The target was the bacterial copper chaperone CopZ.

Target sequence: MKSQIHLCQADIPTEILVFKTNLATKKRGKAAGHILNQNSSIVEWSIDMEDIDNVLRIVTSGNISEYQIIKMLRTNGFLCEILLD

Starting minibinder sequence: NPNSPAGRAAAAEMARRRARLIFHRRVAEFGIMVRKHRAGLLSLREIEEFLAMMREEFRDYAEEFAGQYRKLEEKIRELRRAQ

A model of the two together, with the target as the first chain:
Amino acid sequence: MKSQIHLCQADIPTEILVFKTNLATKKRGKAAGHILNQNSSIVEWSIDMEDIDNVLRIVTSGNISEYQIIKMLRTNGFLCEILLD
Amino acid sequence: NPNSPAGRAAAAEMARRRARLIFHRRVAEFGIMVRKHRAGLLSLREIEEFLAMMREEFRDYAEEFAGQYRKLEEKIRELRRAQ
Repeated sequence: MKSQIHLCQADIPTEILVFKTNLATKKRGKAAGHILNQNSSIVEWSIDMEDIDNVLRIVTSGNISEYQIIKMLRTNGFLCEILLD
Repeated sequence: NPNSPAGRAAAAEMARRRARLIFHRRVAEFGIMVRKHRAGLLSLREIEEFLAMMREEFRDYAEEFAGQYRKLEEKIRELRRAQ
């Protein structure tokens, strides 16, 4: 259900958002992915489950914020916060 | 004391964490380039060059990111076979 905005001559801005999560298993990753796939503003996502913070990378069309993604996942029982350096 | 062994270790850890955050952003950028390639908007060579630039940018952390690099390399091989 993910859509991609095809860029023409002028790139339409996309945003890359990176999160610390508890998506440490394929089961959790699939469940969270199902939720993420329901939002058309999310172009693409991927998870590094081997990372100590189970990093979730999200590419958006810019119509959804970090805060909205965090709330969406937390409401569904997942831990999610902005990955800080 | 930032010049003590403990201070240098703390600075190195902060640098590693920053590099790690930036690295994850580059992996997402790589994914965007793959999408553009599949749409006919950029070449596989451009993706290969981006990965080479990533390897240089993060050369001090090559072992830490080796697993992710193997996955990116696998994606390039997949794209090459599809041509």

All structures and binding outcomes described here were computed predictions, not measurements.

The first step introduced R25I+F50L into the binder. Arg25, in helix 1, had rested against target Ile16 and hydrogen-bonded to its backbone, while Phe50, in helix 2, had no stable target contact. The variant outperformed the start in silico and became the reference. Ile25 kept the Ile16 packing, and the pose shifted: binder Leu21 gained target Leu84, while contacts with target Val43, Asp48 and Asp85 were lost. An aliphatic side chain may have suited Ile16, although neither mutation was tested alone.

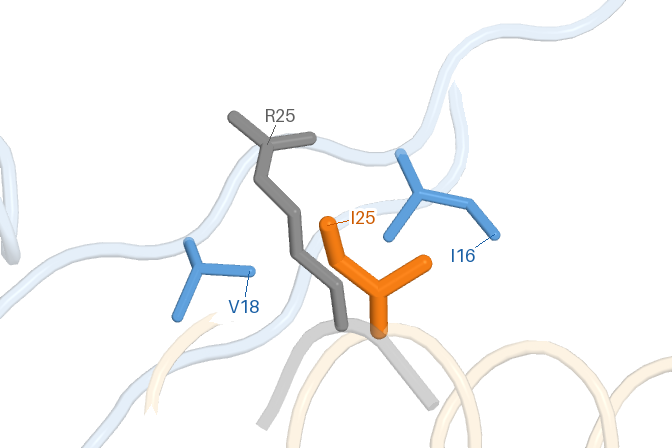
R25I beside target Ile16 and Val18, with the old side chain gray, the new one orange and target residues blue. Throughout, dashed lines are the polar contacts of just the one model drawn; the text counts only contacts that most of the models share.

R17Y+K71Q replaced Arg17, which grazed target Leu84 and Asp85, and Lys71 in helix 3, which formed salt bridges with target Asp48 and Glu50. The pair was predicted to be strongly deleterious. No reliable pose emerged, possibly because neutral glutamine could not pair with those carboxylates as lysine had.

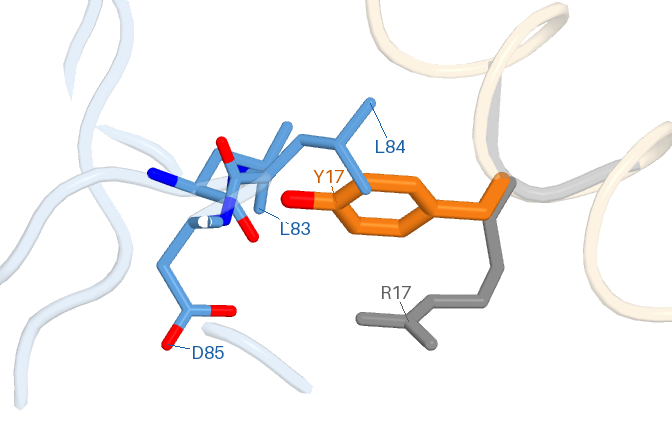
R17Y overlaid on the reference pose near target Leu83, Leu84 and Asp85.

Step three combined R26P+I32L+R35W. Arg26 had no consistent partner, Ile32 lay against target Leu7, Ile16 and Val59, and Arg35 paired with target Glu44. The variant was predicted to bind far worse and could not be placed confidently. Proline may have disrupted helix 1, and tryptophan removed the charge facing Glu44.

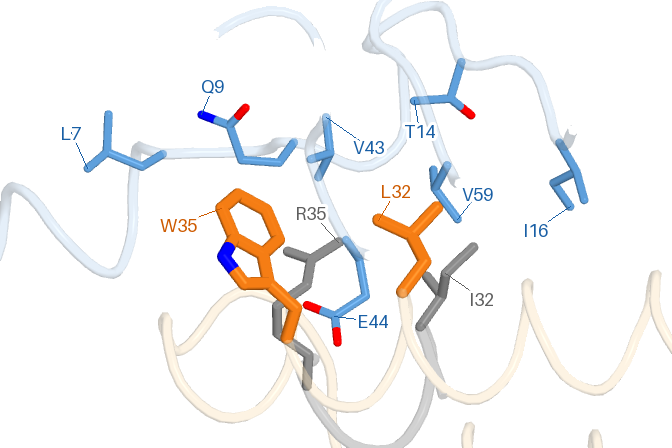
I32L and R35W near target Ile16, Glu44 and Val59.

R18V+H24D+R35N altered Arg18, which brushed target Leu84, Arg35, the partner of target Glu44, and His24. This histidine had packed against target Val18, Val55 and Arg57 and hydrogen-bonded to Asp51 and Arg57. The design underperformed severely in silico, with no dependable pose. Aspartate probably lost the ring's packing and brought a repelling charge near Asp51, though the other mutations may have contributed.

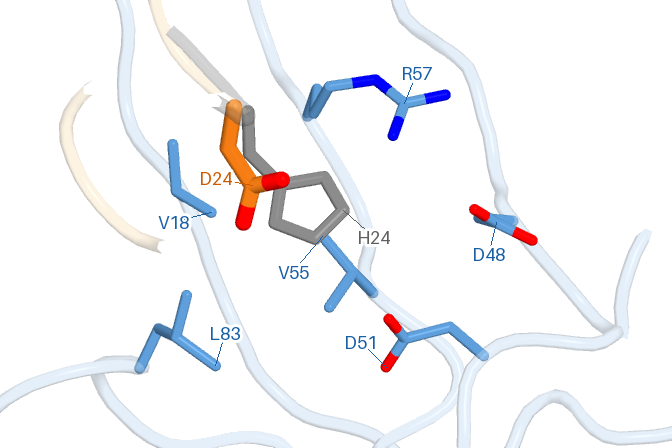
H24D overlaid on the reference pose among target Val18, Asp51, Val55 and Arg57.

In step five, A11L+E29L+Q68K changed Ala11, which lacked a steady contact, Glu29, which lay on target Leu7 and Ile16, and Gln68, which hydrogen-bonded to target Asp48. The combination was expected to enhance affinity and was carried forward. Lys68 formed salt bridges with target Asp48 and Asp51, whereas Leu29 only skimmed Ile16 and Leu11 found no partner. The added charge pairing was a plausible cause, but it was not isolated.

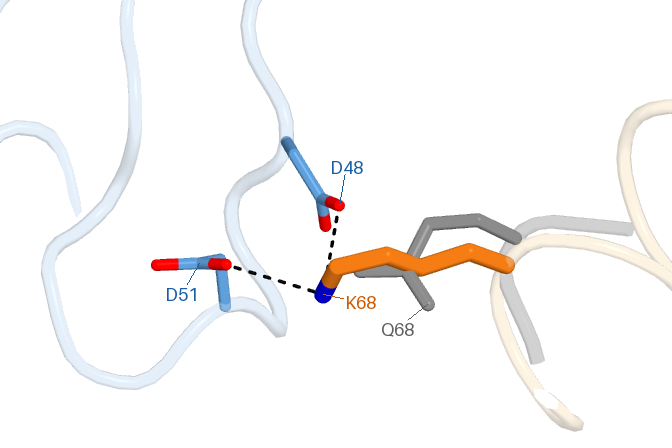
Q68K beside target Asp48 and Asp51.

L21M+R35K+K68R made conservative changes to Leu21, seated on target Val18, Leu83 and Leu84, and to the basic residues paired with target Glu44 (Arg35) and with Asp48 and Asp51 (Lys68). Predicted binding was much worse. Met21 and Lys35 kept the same partners, and new packing appeared at target Val18 and Asp11, but Arg68 bridged only Asp48. Losing the Asp51 bridge may have mattered, although the contacts hardly explained so large a drop.

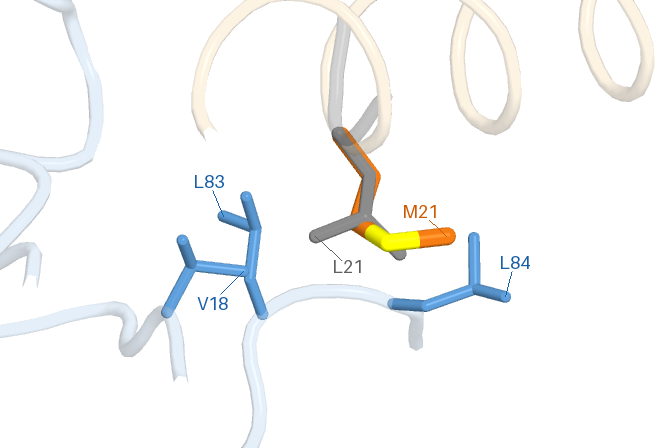
L21M against target Val18, Leu83 and Leu84, with the old binder overlaid on the new pose.

L21A+K71Q shortened the same leucine and neutralized Lys71, the partner of target Asp48 and Glu50. This step was expected to reduce affinity sharply. Ala21 retained target Leu83 and Leu84 but not Val18, and Gln71 made no lasting contact. In the shifted pose, binder Lys68 lost target Asp51 and approached the like-charged Arg57. Extra packing by binder Ile25 and Ile32 apparently did not compensate.

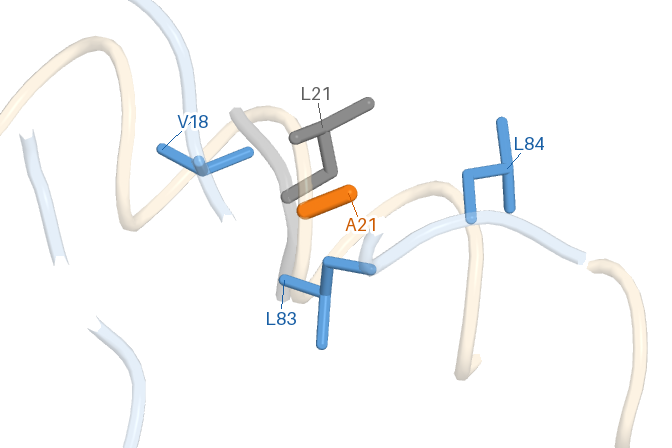
L21A beside target Val18, Leu83 and Leu84.

Step eight, H24V+A28D, replaced His24, with its broad packing and hydrogen bonds to target Asp51 and Arg57, and Ala28, which sat against target Ile16 and Arg57. It was predicted to be highly deleterious and left the binding mode unresolved. Valine's side chain could not supply those hydrogen bonds, and aspartate probably forced a charge against nonpolar Ile16.

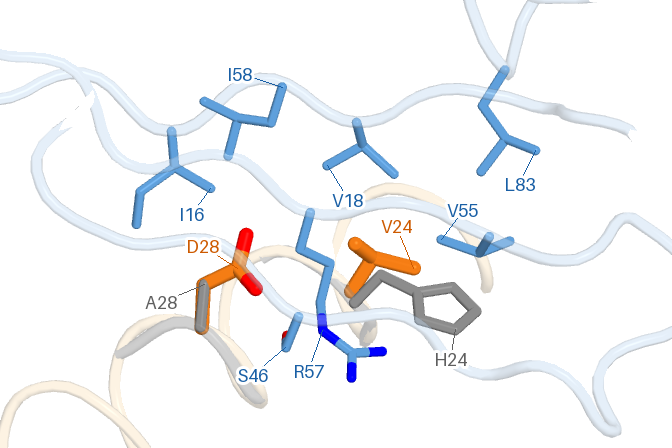
H24V and A28D overlaid on the reference pose near target Ile16, Val18, Val55 and Arg57.

G31S+K68Y involved Gly31, in marginal contact with target Glu44, and Lys68, which bridged target Asp48 and Asp51. The variant fell far below the reference in silico. Ser31 remained marginal, Tyr68 hydrogen-bonded to both aspartates and leaned on Asp48, and binder His24 lost its bond to Asp51. Neutral hydrogen bonds seemed a poor substitute for salt bridges, although a cost from serine could not be excluded.

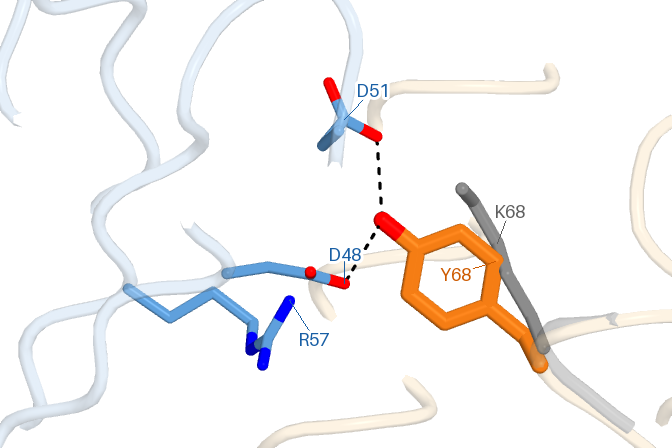
K68Y near target Asp48, Asp51 and Arg57, with the old binder overlaid on the new pose.

L21K+K68E placed a charge where Leu21 met target Val18, Leu83 and Leu84, and reversed the charge facing target Asp48 and Asp51. The design was predicted to bind worse. Lys21 packed against target Val18, Leu83 and Asp85 and hydrogen-bonded to the Leu83 backbone. Glu68 paired with target Arg57 but lay close to Asp48, and binder Lys71 lost target Glu50. The new interactions may have partly offset the repulsion between carboxylates.

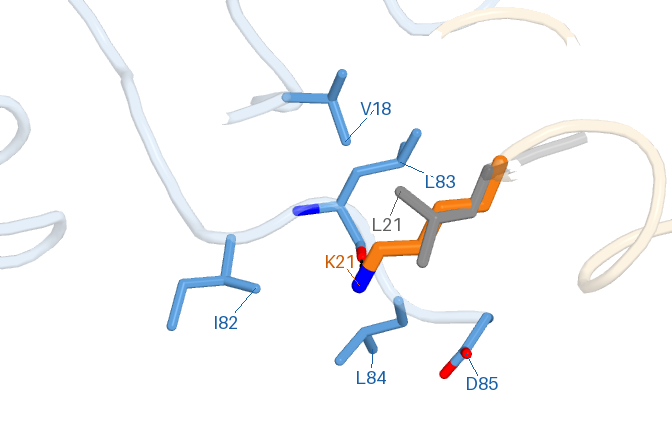
L21K beside target Val18, Leu83, Leu84 and Asp85.

Step eleven, I25V+L29M, varied two neighbors of target Ile16: Ile25, which packed against it, and Leu29, which touched it lightly. The pair was predicted to be neutral, and the reference was kept. Val25 and Met29 reproduced those contacts, suggesting that this patch tolerated modest changes among nonpolar side chains.

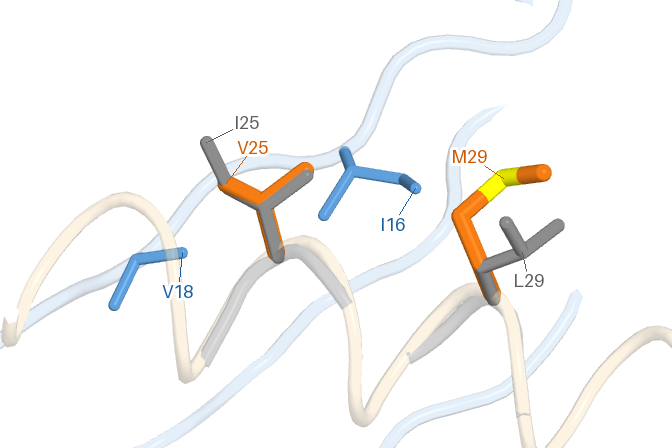
I25V and L29M near target Ile16 and Val18.

A28T+K68P enlarged the alanine lying against target Ile16 and Arg57 and removed the lysine serving target Asp48 and Asp51. A large loss of affinity was predicted, without a trustworthy pose. Branched threonine may have crowded its site, while proline eliminated the charge and probably distorted helix 3.

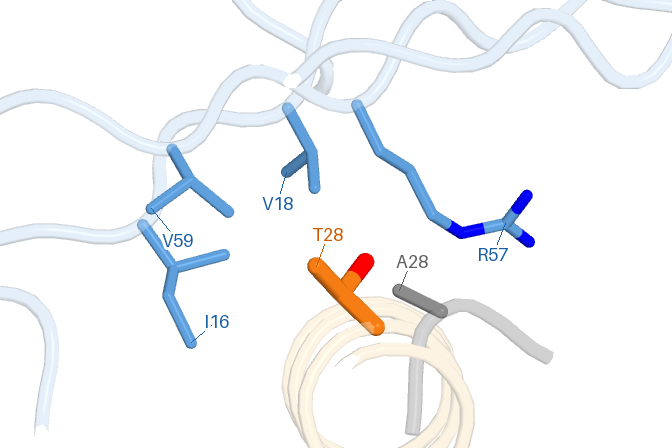
A28T among target Ile16, Val18, Arg57 and Val59.

R18K+K71L exchanged Arg18, which barely reached target Leu84, and Lys71, which paired with target Asp48 and Glu50. The variant underperformed by a wide margin in silico, and its placement was uncertain. Putting leucine opposite two carboxylates appeared more damaging than swapping one basic residue for another.

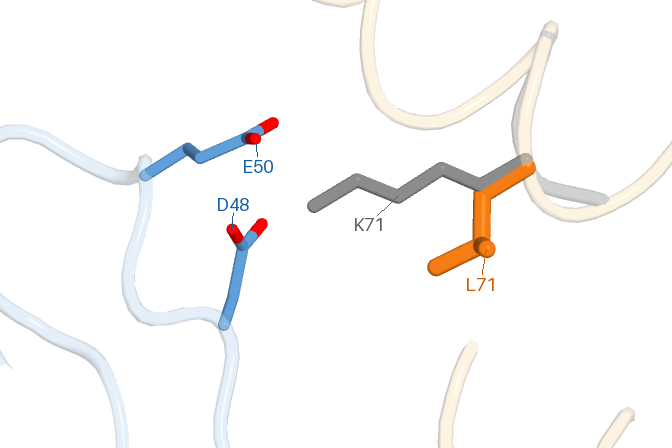
K71L overlaid on the reference pose beside target Asp48 and Glu50.

Step fourteen, R18K+R77E, repeated the mutation near target Leu84 and reversed the charge of Arg77, which had no persistent target contact. It was predicted to be beneficial, and both mutations entered the reference. Lys18 still only grazed Leu84 and Glu77 gained no partner, so the contacts did not explain the improvement. The result did point to K71L as the likely liability in the preceding step.

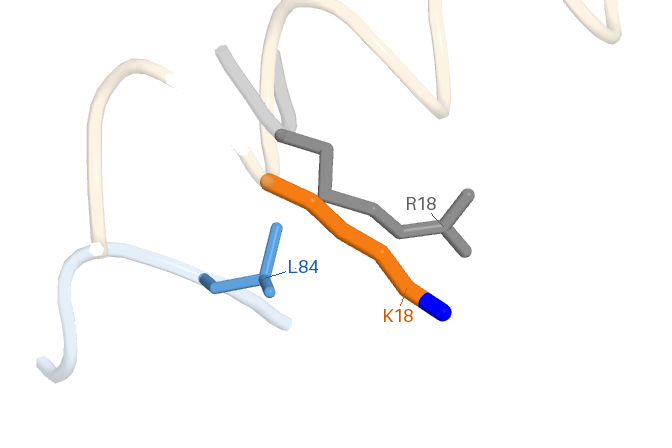
R18K beside target Leu84.

H24E+K36F+K68N replaced His24, bonded to target Asp51 and Arg57, Lys36, which brushed target Asp11, and Lys68, paired with target Asp48 and Asp51. The set was expected to reduce affinity greatly and gave no well-defined complex. Adding an acid while withdrawing a lysine probably made the binder a poor match for this acidic surface.

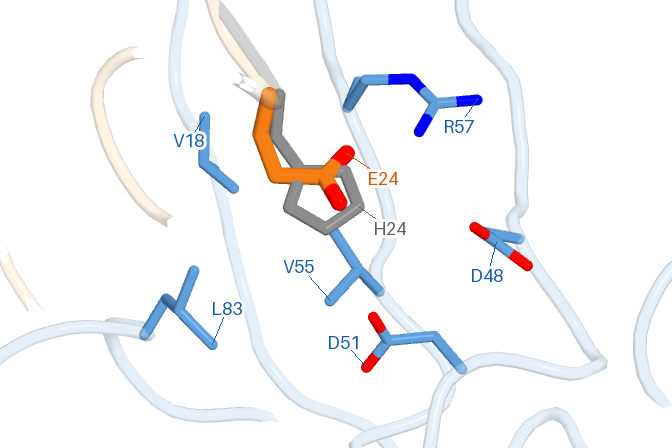
H24E overlaid on the reference pose near target Asp48, Asp51, Val55 and Arg57.

L21E+H24F+K71S changed Leu21 on target Val18, Leu83 and Leu84, His24 at target Val18, Asp51, Val55 and Arg57, and Lys71, which now bridged only target Glu50. Binding was predicted to be far weaker, and no convincing pose was found. Each mutation carried a plausible cost: a charge on a nonpolar patch, a ring lacking histidine's hydrogen-bonding nitrogens, and a lost salt bridge.

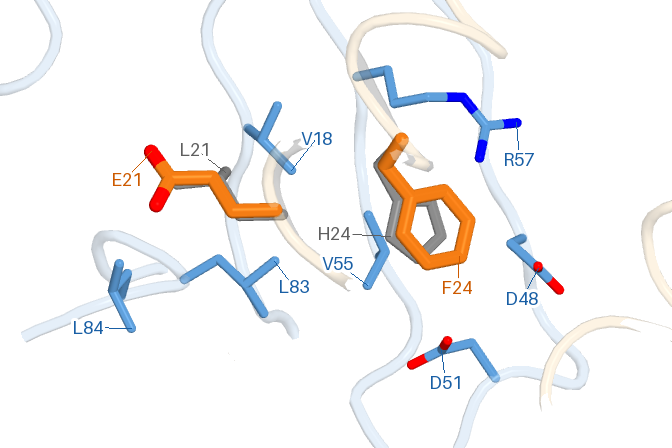
H24F and L21E overlaid on the reference pose near target Val18, Asp51, Arg57, Leu83 and Leu84.

I32L+K71R preserved side-chain character at Ile32, which contacted target Val59 and hydrogen-bonded through its backbone to target Glu44, and at Lys71, opposite target Glu50. The step was predicted to be strongly deleterious. Leu32 kept Val59 and Arg71 kept Glu50, but the backbone bond disappeared and the pose moved. Side-chain shape may therefore have mattered at one or both positions.

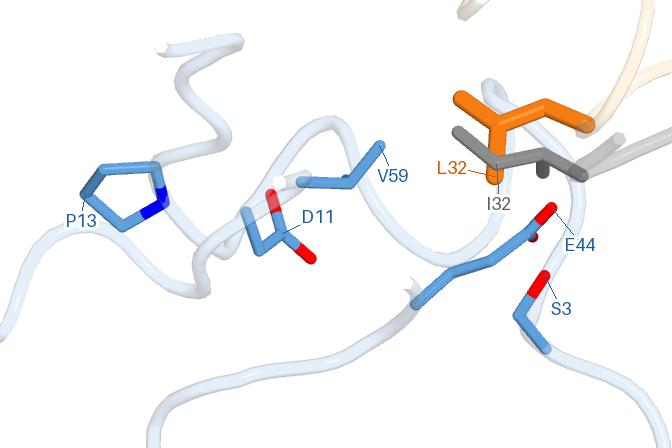
I32L near target Glu44 and Val59.

R20H+H24D+R35Y removed Arg20, salt-bridged to target Asp51 and Asp53, His24, bonded to target Asp51 and Arg57, and Arg35, paired with target Glu44. The variant underperformed heavily in silico and could not be positioned reliably. Losing two positive charges and adding a negative one probably undermined recognition of the target's carboxylates.

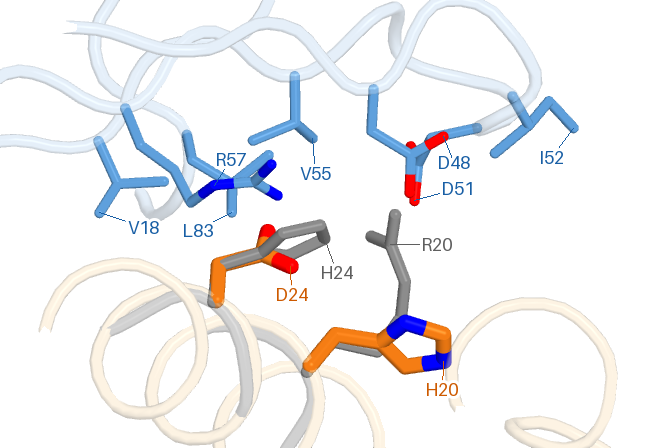
H24D and R20H overlaid on the reference pose near target Asp48, Asp51, Ile52 and Arg57.

The best design was that of step fourteen, which carried A11L+R18K+R25I+E29L+F50L+Q68K+R77E. It was predicted to bind far better than the start, with a confidently modelled interface.

Final sequence: NPNSPAGRAALAEMARRKARLIFHIRVALFGIMVRKHRAGLLSLREIEELLAMMREEFRDYAEEFAGKYRKLEEKIEELRRAQ

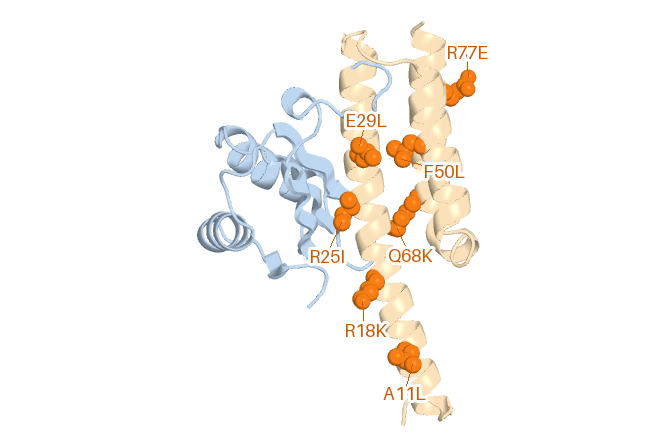
The final complex, with the target pale blue, the binder pale orange and side chains that differ from the start as orange spheres.

Overall, the predictions favored a helix laying nonpolar side chains across the CopZ strands and an adjoining loop: binder Leu21 on target Val18, Leu83 and Leu84, isoleucine or valine at position 25 on Ile16, Val27 on Arg57, a small Ala28 against Ile16 and Arg57, and Ile32 on Val59. Among them, binder His24 combined ring packing with hydrogen bonds to target Asp51 and Arg57. Around this core, they favored basic binder residues facing target acids: Arg20 with Asp51 and Asp53, Arg35 with Glu44, Lys68 with Asp48 and Asp51, and Lys71 with Glu50. They disfavored variants that replaced His24, charged positions 21 or 28, put proline in the contacting helices, or exchanged Lys68 or Lys71, even for arginine. Because every step combined mutations, these preferences for individual positions remained inferences.